Q: What is the target, and how does the starting design sit on it?

The target, archaeal prefoldin subunit beta: MTEELPPQLQHQILQLQQIQQQLELLTIRRRQLEGELKETERAISELEKLEPNTVVYKFIGAILAQVNKDKLVEELKDKKETLEMQIKVVQRQEERTRSQLKELRDKIQQALAKRGSKVAG

The starting minibinder: MSDEERLRELLERLEKAVEEGKAEEASKVINEIEDAAAKIDRDILEFIEAFLNKVFLLVLAGSGKNPAILEKAKSLVKEVRKGVEELLKKRAAQ

The predicted pose of the binder on its target:
């Protein structure tokens, strides 16, 4: 039920929808990474409460394997740092995508304002 | 004026612009709403982002005086306002 708009405006509206979809995917990805970070931080905190030499296990795929606690803590701290970096990258992508949405909305609004000011044609 | 009051004022302006079919005013207010939400809380910003471009597109489609499409936009804005109020209450209780 869209009015017949100039092709340029139709393309800009399609672009807006595509960029919005891109932002939604980035937000989902960032939430996934933040969930992994929270889990990793919780695991580190719980492991650090354990006595030295406590037997601990790690999933390696479908296999549950005994591992050294201090080594596991070190691995999780490295994972935490990686997740923090990945979250920052996605956040910057989200910011750029939001800027693109604002710019495109402004262009579409300006194009519509010009049509309105040319008298109710 | 607090950032929360600013956001509420902007959402009210959006609802009025949609009710009156004022696409130009609605599109201006949408950008201000995103900016205001960003100053408050990322959860509020992300909630709003899920809906604002849809509101924008509905207002554009309804600016040709299609009442059914404008009613969809009005309904969506009312849902956004309710959700924002719930999030603001939740934030204030923390």

A: The binder lays its second and third helices against a helical stretch of the target. Binder acids face the target's R30, R31, R98, K102 and R105, while binder F56, L57 and L60 cover a nonpolar patch around the target's I13, L16, I108 and L112. Every structure and every effect on binding here comes from a prediction model, with nothing measured.

Q: What do R42K and G64K do? Both lie in the binder's third helix, where R42 rests against the target's like-charged R30 and pairs with the target's E34, and G64 has no lasting contact.

A: The variant is predicted to be neutral, so the starting design remains the incumbent, the best so far. K42 keeps the salt bridge and the nearby like charge, and K64 finds no partner. Binder D43 gains a bridge to target R31, but the swap at 42 probably changes too little to matter.

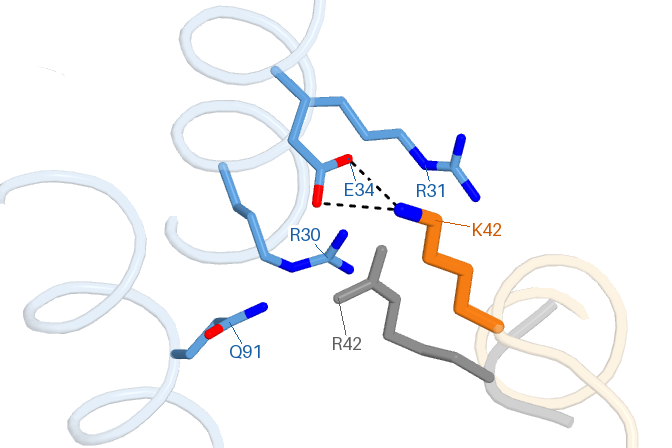
R42K beside target R30, R31 and E34, with the old side chain gray, the new one orange and target residues blue. The close-ups each come from a single predicted structure, whose polar contacts are dashed; some don't hold up in repeat predictions, and the text doesn't count them.

Q: And L45T with E46D? In the same helix, L45 leans on target R98, while E46 touches target T27 and bridges to R30 and R31, close to the acidic E94.

A: The pair is predicted to be harmless, and the incumbent stays. T45 only grazes R98, but D46 holds both salt bridges and adds packing against R31. A shorter acid seems able to serve these arginines.

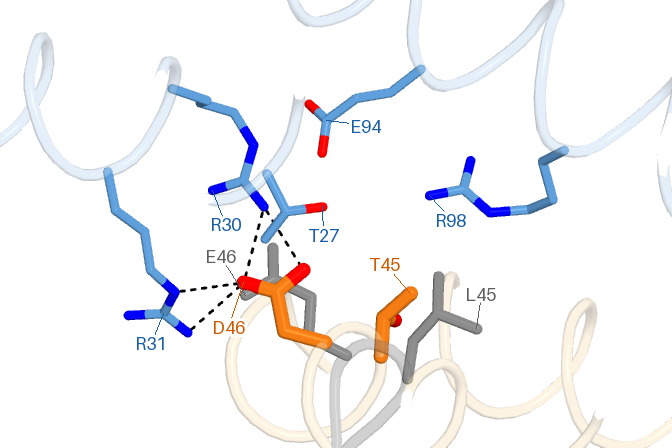
E46D and L45T with target T27, R30, R31 and R98.

Q: What about N31Y and F56Y? N31, in the second helix, touches target K102 and hydrogen-bonds to R105 and D106. F56 lies against target L16, R105 and I108.

A: The modelled interaction gets weaker. Y56 adds a hydrogen bond to Q109, but Y31 makes neither of asparagine's bonds, and binder I30 and D35 lose their contacts with target R105 and K102. A bulky ring may disrupt this polar cluster, though either mutation could be responsible.

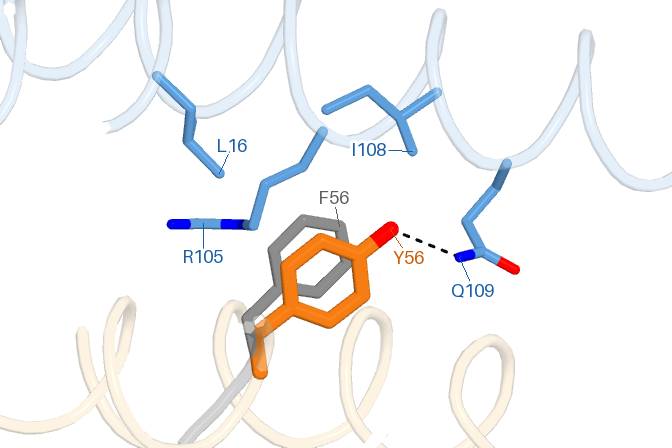
F56Y among target L16, R105, I108 and Q109.

Q: Suppose L45D replaces the leucine touching target R98, and N66I changes a binder loop residue with no target partner?

A: The calculation disfavors this variant. Neither new residue holds a contact, and binder E49 loses its backbone hydrogen bond with target Q20. Since threonine was tolerated at 45, the cost may lie in the added charge or the loop mutation more than in lost packing.

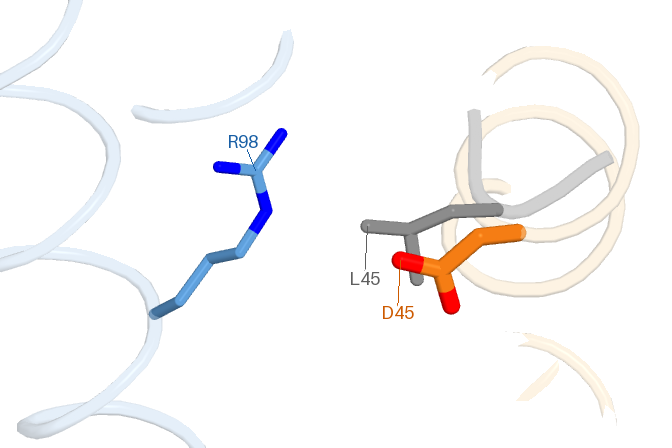
L45D near target R98.

Q: How do E46W and L57Y fare? E46 pairs with target R30 and R31, and L57 nestles against target I13, L16 and Q17.

A: They are predicted to be strongly deleterious, and the model cannot place the binder reliably. Losing the acid's salt bridges is a plausible cause, as is crowding by two large rings.

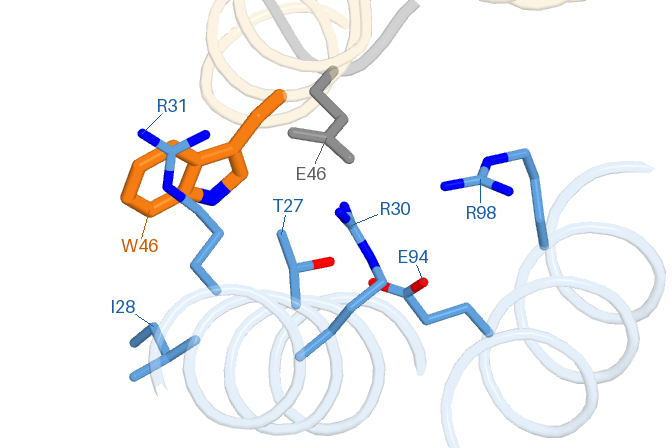
E46W with target T27, R30 and R31.

Q: What happens with E49H and F56L? In the third helix, E49 bridges to target R98 and has a backbone hydrogen bond with Q20, and F56 spans target L16, R105 and I108.

A: This is predicted to be harmful. H49 keeps the hydrogen bond and touches L23 and R98, but forms no salt bridge. L56 reaches only R105, which suggests leucine is too small to cover the nonpolar patch, although the two effects cannot be separated.

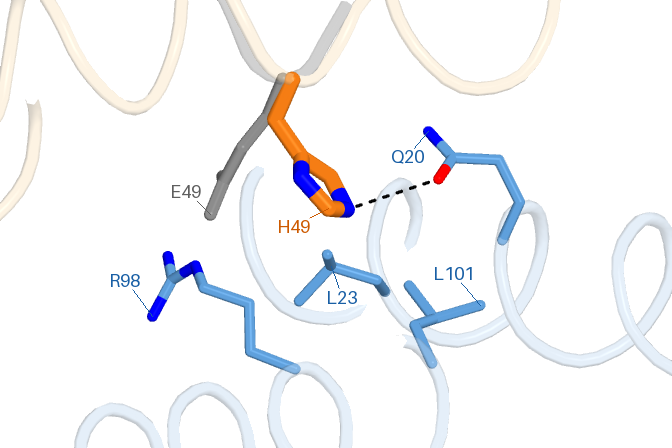
E49H with target Q20, L23 and R98.

Q: What if E46D, at the acid facing target R30 and R31, comes with L57R, at the leucine on target I13, L16 and Q17?

A: The modelled interaction is about unchanged, so neither is kept. D46 preserves both bridges, and R57 still touches I13 and Q17, though not L16. Arginine's long hydrocarbon stem may partly stand in for leucine.

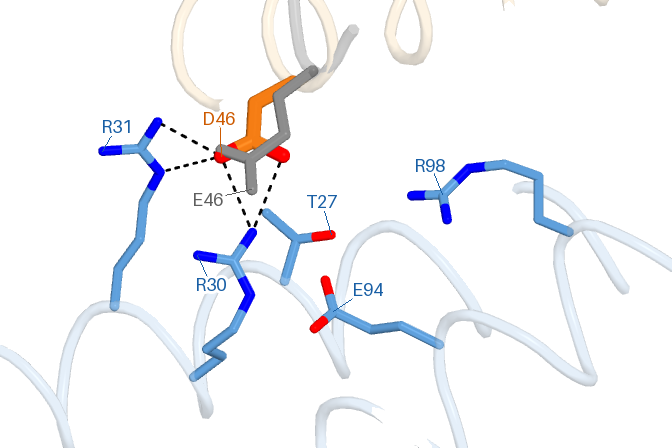
E46D facing target T27, R30 and R31.

Q: And E46L with N53L? E46 pairs with the same target arginines, and N53, in the third helix, hydrogen-bonds to target Q20 and R105.

A: The calculation strongly disfavors them, and no dependable pose emerges. Leucine can form neither salt bridges nor side-chain hydrogen bonds, so polar target groups probably lose partners at both sites.

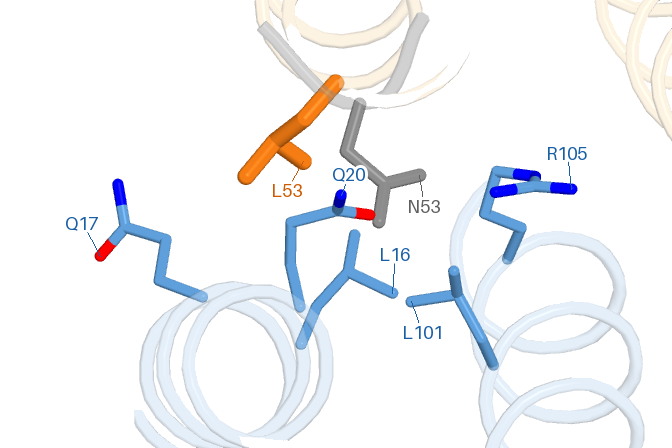
N53L with target L16, Q20 and R105.

Q: What of E46K and E49I, which replace the binder acids paired with target R30 and R31, and with R98?

A: The modelled interaction gets much weaker, and the binder's placement becomes uncertain. Lysine would bring positive charge to two arginines, making repulsion a likely factor. Every variant so far without an acid at 46 has lost its pose, though each carried a second mutation.

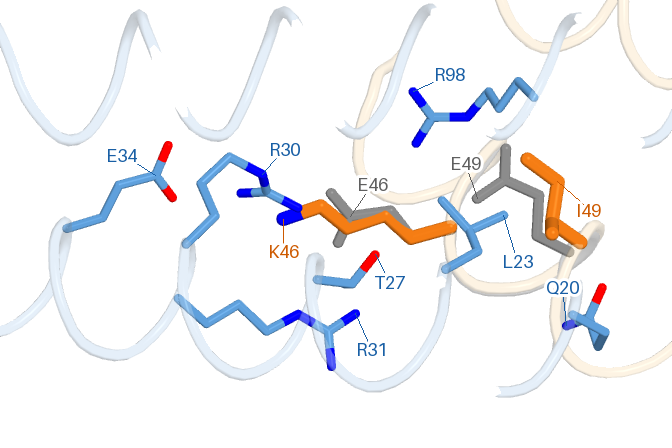
E46K and E49I overlaid on the incumbent's pose, with target R30, R31 and R98.

Q: How about V18A with E46D? V18, in the binder's first helix, has no regular target contact, while E46 meets target T27, R30 and R31.

A: This variant is predicted to be beneficial and becomes the incumbent. D46 keeps its bridges and also packs against R31. Binder D43 pairs with R31, binder E34 touches target R98, and F56 reaches target Q109. A18 touches no target residue, and E46D was in two neutral variants, so the contacts do not fully explain the gain.

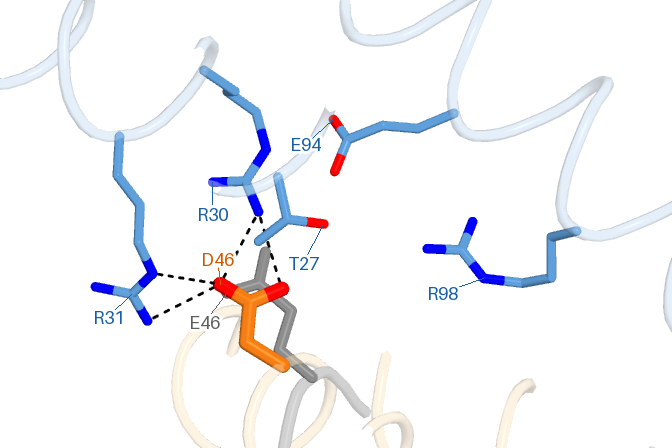
E46D with target T27, R30, R31 and E94.

Q: From there, what do D46E and E49D do? D46 bridges to target R30 and R31, and E49 to R98.

A: They are predicted to be deleterious. The bridges all survive and D49 adds target L23, but E46 no longer packs on R31, and F56 leaves Q109. With charge unchanged, side-chain length probably matters at one or both positions.

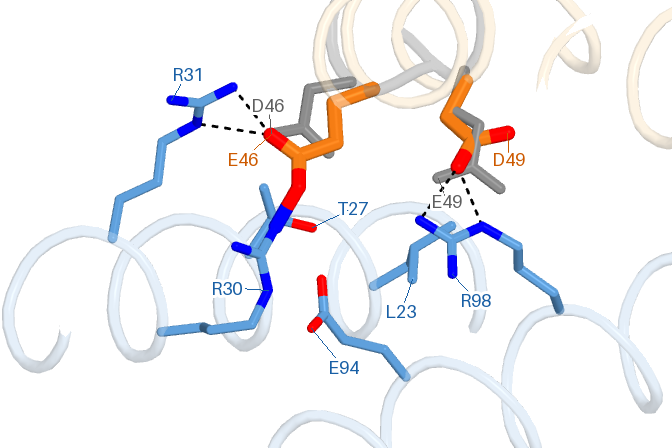
D46E and E49D with target L23, R30, R31 and R98.

Q: And R42Q with V55I? R42 sits against target R30, positive beside positive, and V55, also in the third helix, has no steady partner on the target.

A: The calculation favors the pair, which becomes the incumbent. Q42 still touches R30 without the like charge, and binder A61 picks up target M1. Relieved repulsion would fit the neutral result with lysine, though I55 may help indirectly despite making no contact.

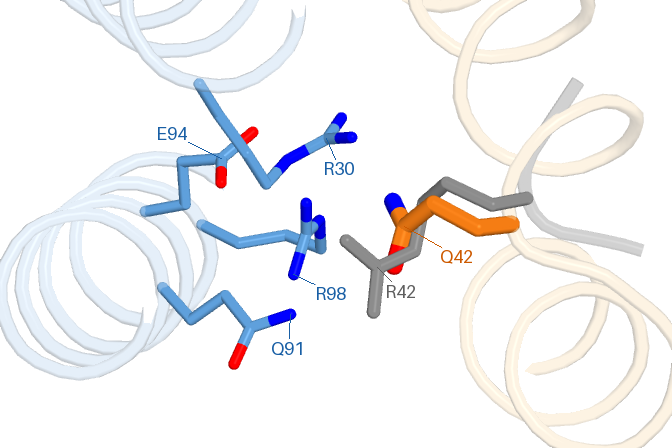
R42Q near target R30, E94 and R98.

Q: What about N31D and I48Q? N31 now touches target K102 and hydrogen-bonds to R105, while I48, in the third helix, makes no persistent contact.

A: The variant is predicted to be neutral and is not kept. D31 stays on K102 and forms a salt bridge with R105, and Q48 has no partner. One polar link seems to substitute for another.

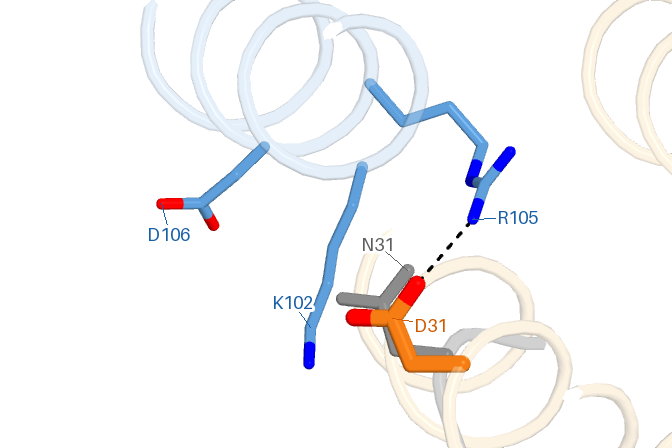
N31D with target K102, R105 and D106.

Q: How do S27V and N53E turn out? S27, in the second helix, now hydrogen-bonds to target D106. N53 touches target L16 and bonds to Q20 and R105.

A: The modelled interaction gets stronger, making this the new incumbent. Those hydrogen bonds go, but V27 packs against R105 and Q109, and E53 still lies on L16 and Q20. Binder E24 gains a hydrogen bond to target Q109 and contact with A113, while F56 and L57 shed some contacts. A snugger second helix may be the reason, but neither mutation appears alone.

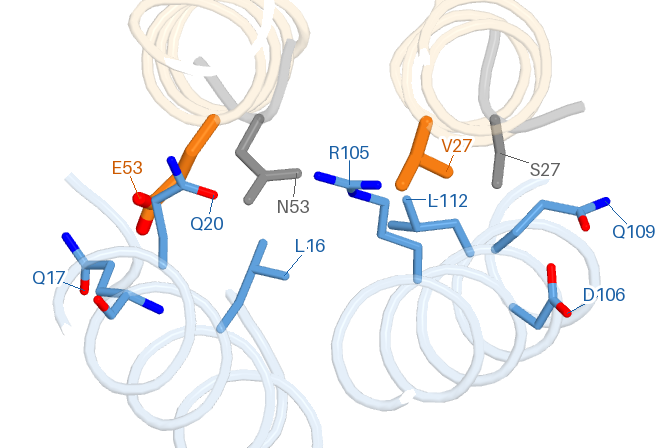
N53E and S27V with target L16, Q20, R105 and Q109.

Q: What follows from E53Y and S63P? E53 rests on target L16 and Q20, and S63, late in the third helix, has no stable contact.

A: They are predicted to be harmful. Y53 adds target Q17, but the hydrogen bonds of binder E24 to Q109 and binder E49 to Q20 disappear. The ring may shift the fit, or proline may distort the helix.

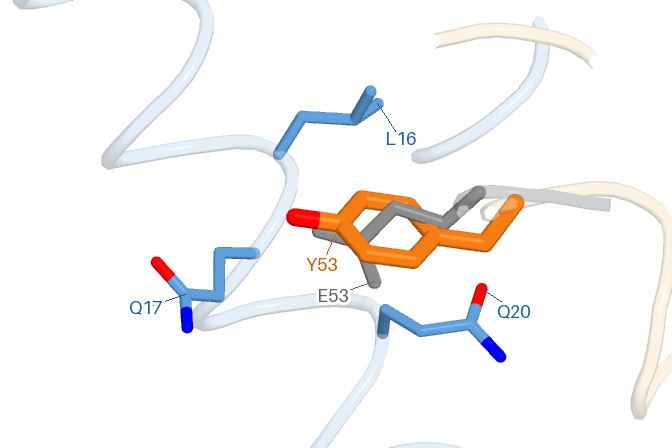
E53Y with target L16, Q17 and Q20.

Q: And E49L with E53D? E49 bridges to target R98, and E53 touches target L16 and Q20.

A: These are predicted to be harmless, and the incumbent holds. L49 gives up the bridge but packs on L23 and R98 and keeps the backbone bond with Q20, while D53 pairs with R105. Either the bridge at 49 is dispensable or the new contacts offset it.

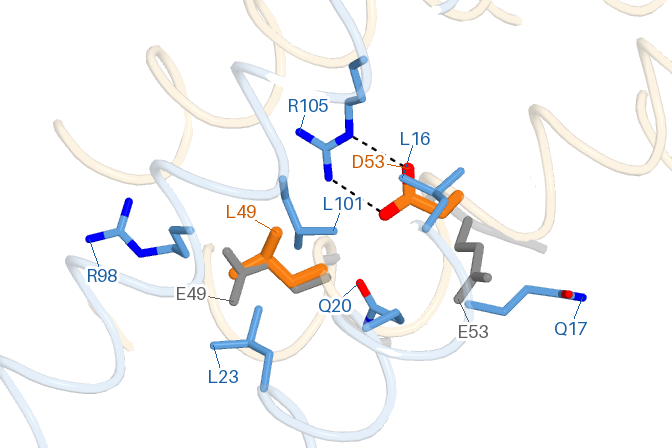
E53D and E49L with target L16, L23, R98 and R105.

Q: What about D35N and F56W? D35, in the second helix, pairs with target K102, and F56 now covers target L16, I108 and L112.

A: The calculation disfavors this variant. N35 scarcely reaches K102. W56 adds R105 and a hydrogen bond to Q109 but leaves L112, and binder E24 loses its own bond to Q109. The missing salt bridge, the larger ring or both could account for it.

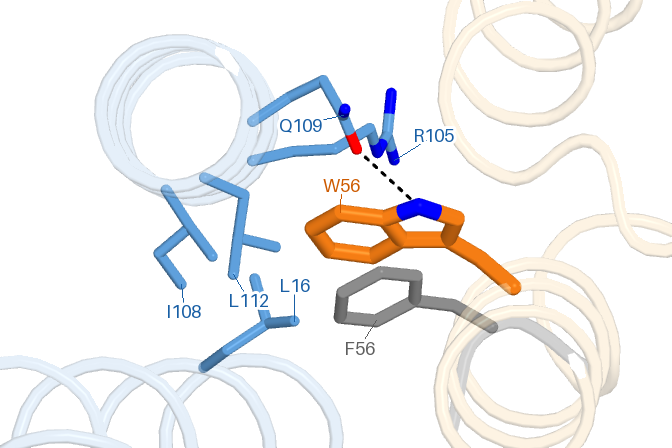
F56W among target L16, R105, I108 and Q109.

Q: And E24A with V27M? In the second helix, E24 hydrogen-bonds to target Q109 and touches L112 and A113, while V27 lies on target R105 and Q109.

A: The modelled interaction stays about the same, so neither is adopted. A24 retains L112 and A113, and M27 keeps valine's partners. Packing here may matter more than the hydrogen bond.

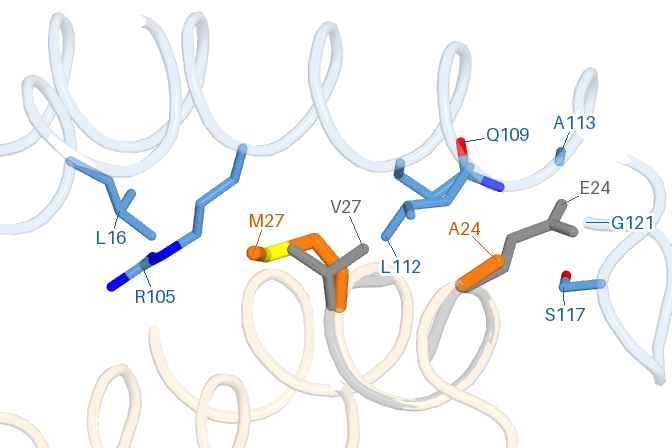
E24A and V27M with target R105, Q109, L112 and A113.

Q: Which design is best overall, and what does this target want?

A: The incumbent, with V18A, S27V, R42Q, E46D, N53E and V55I, is predicted to bind far better than the start, and its modelled interface is confident.

Its sequence is: MSDEERLRELLERLEKAAEEGKAEEAVKVINEIEDAAAKIDQDILDFIEAFLEKIFLLVLAGSGKNPAILEKAKSLVKEVRKGVEELLKKRAAQ

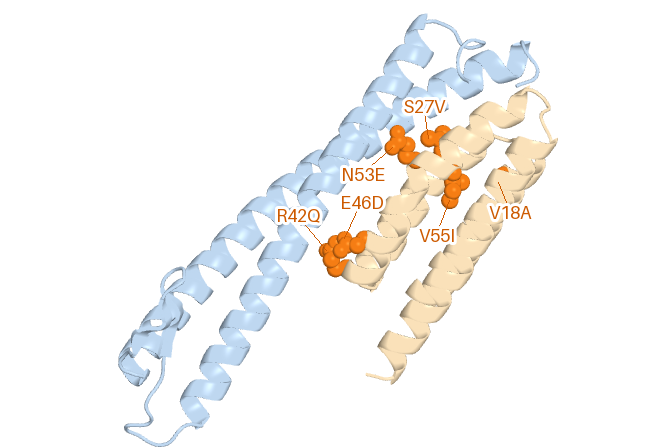
The whole final complex, with the target pale blue, the binder pale orange and side chains that differ from the start as orange spheres.

Because mutations came in pairs, the lessons for single positions are inferences. Above all, the predictions favor an acid at binder position 46, aspartate in the best design, joining D43 opposite the target's R30 and R31, with neutral glutamine at 42. Binder E34, D35 and E49 meet the target's R98, K102 and R105, although leucine at 49 is tolerated alongside D53.

They also favor phenylalanine at 56 on the target's L16, I108 and L112, flanked by binder L57 and L60. Position 27 suits valine or methionine against target R105 and Q109, position 31 asparagine or aspartate, and position 53 an acid. The calculation disfavors variants with a nonpolar or positive residue at 46, tyrosine, leucine or tryptophan at 56, tyrosine at 31, 53 or 57, aspartate at 45, or proline at 63.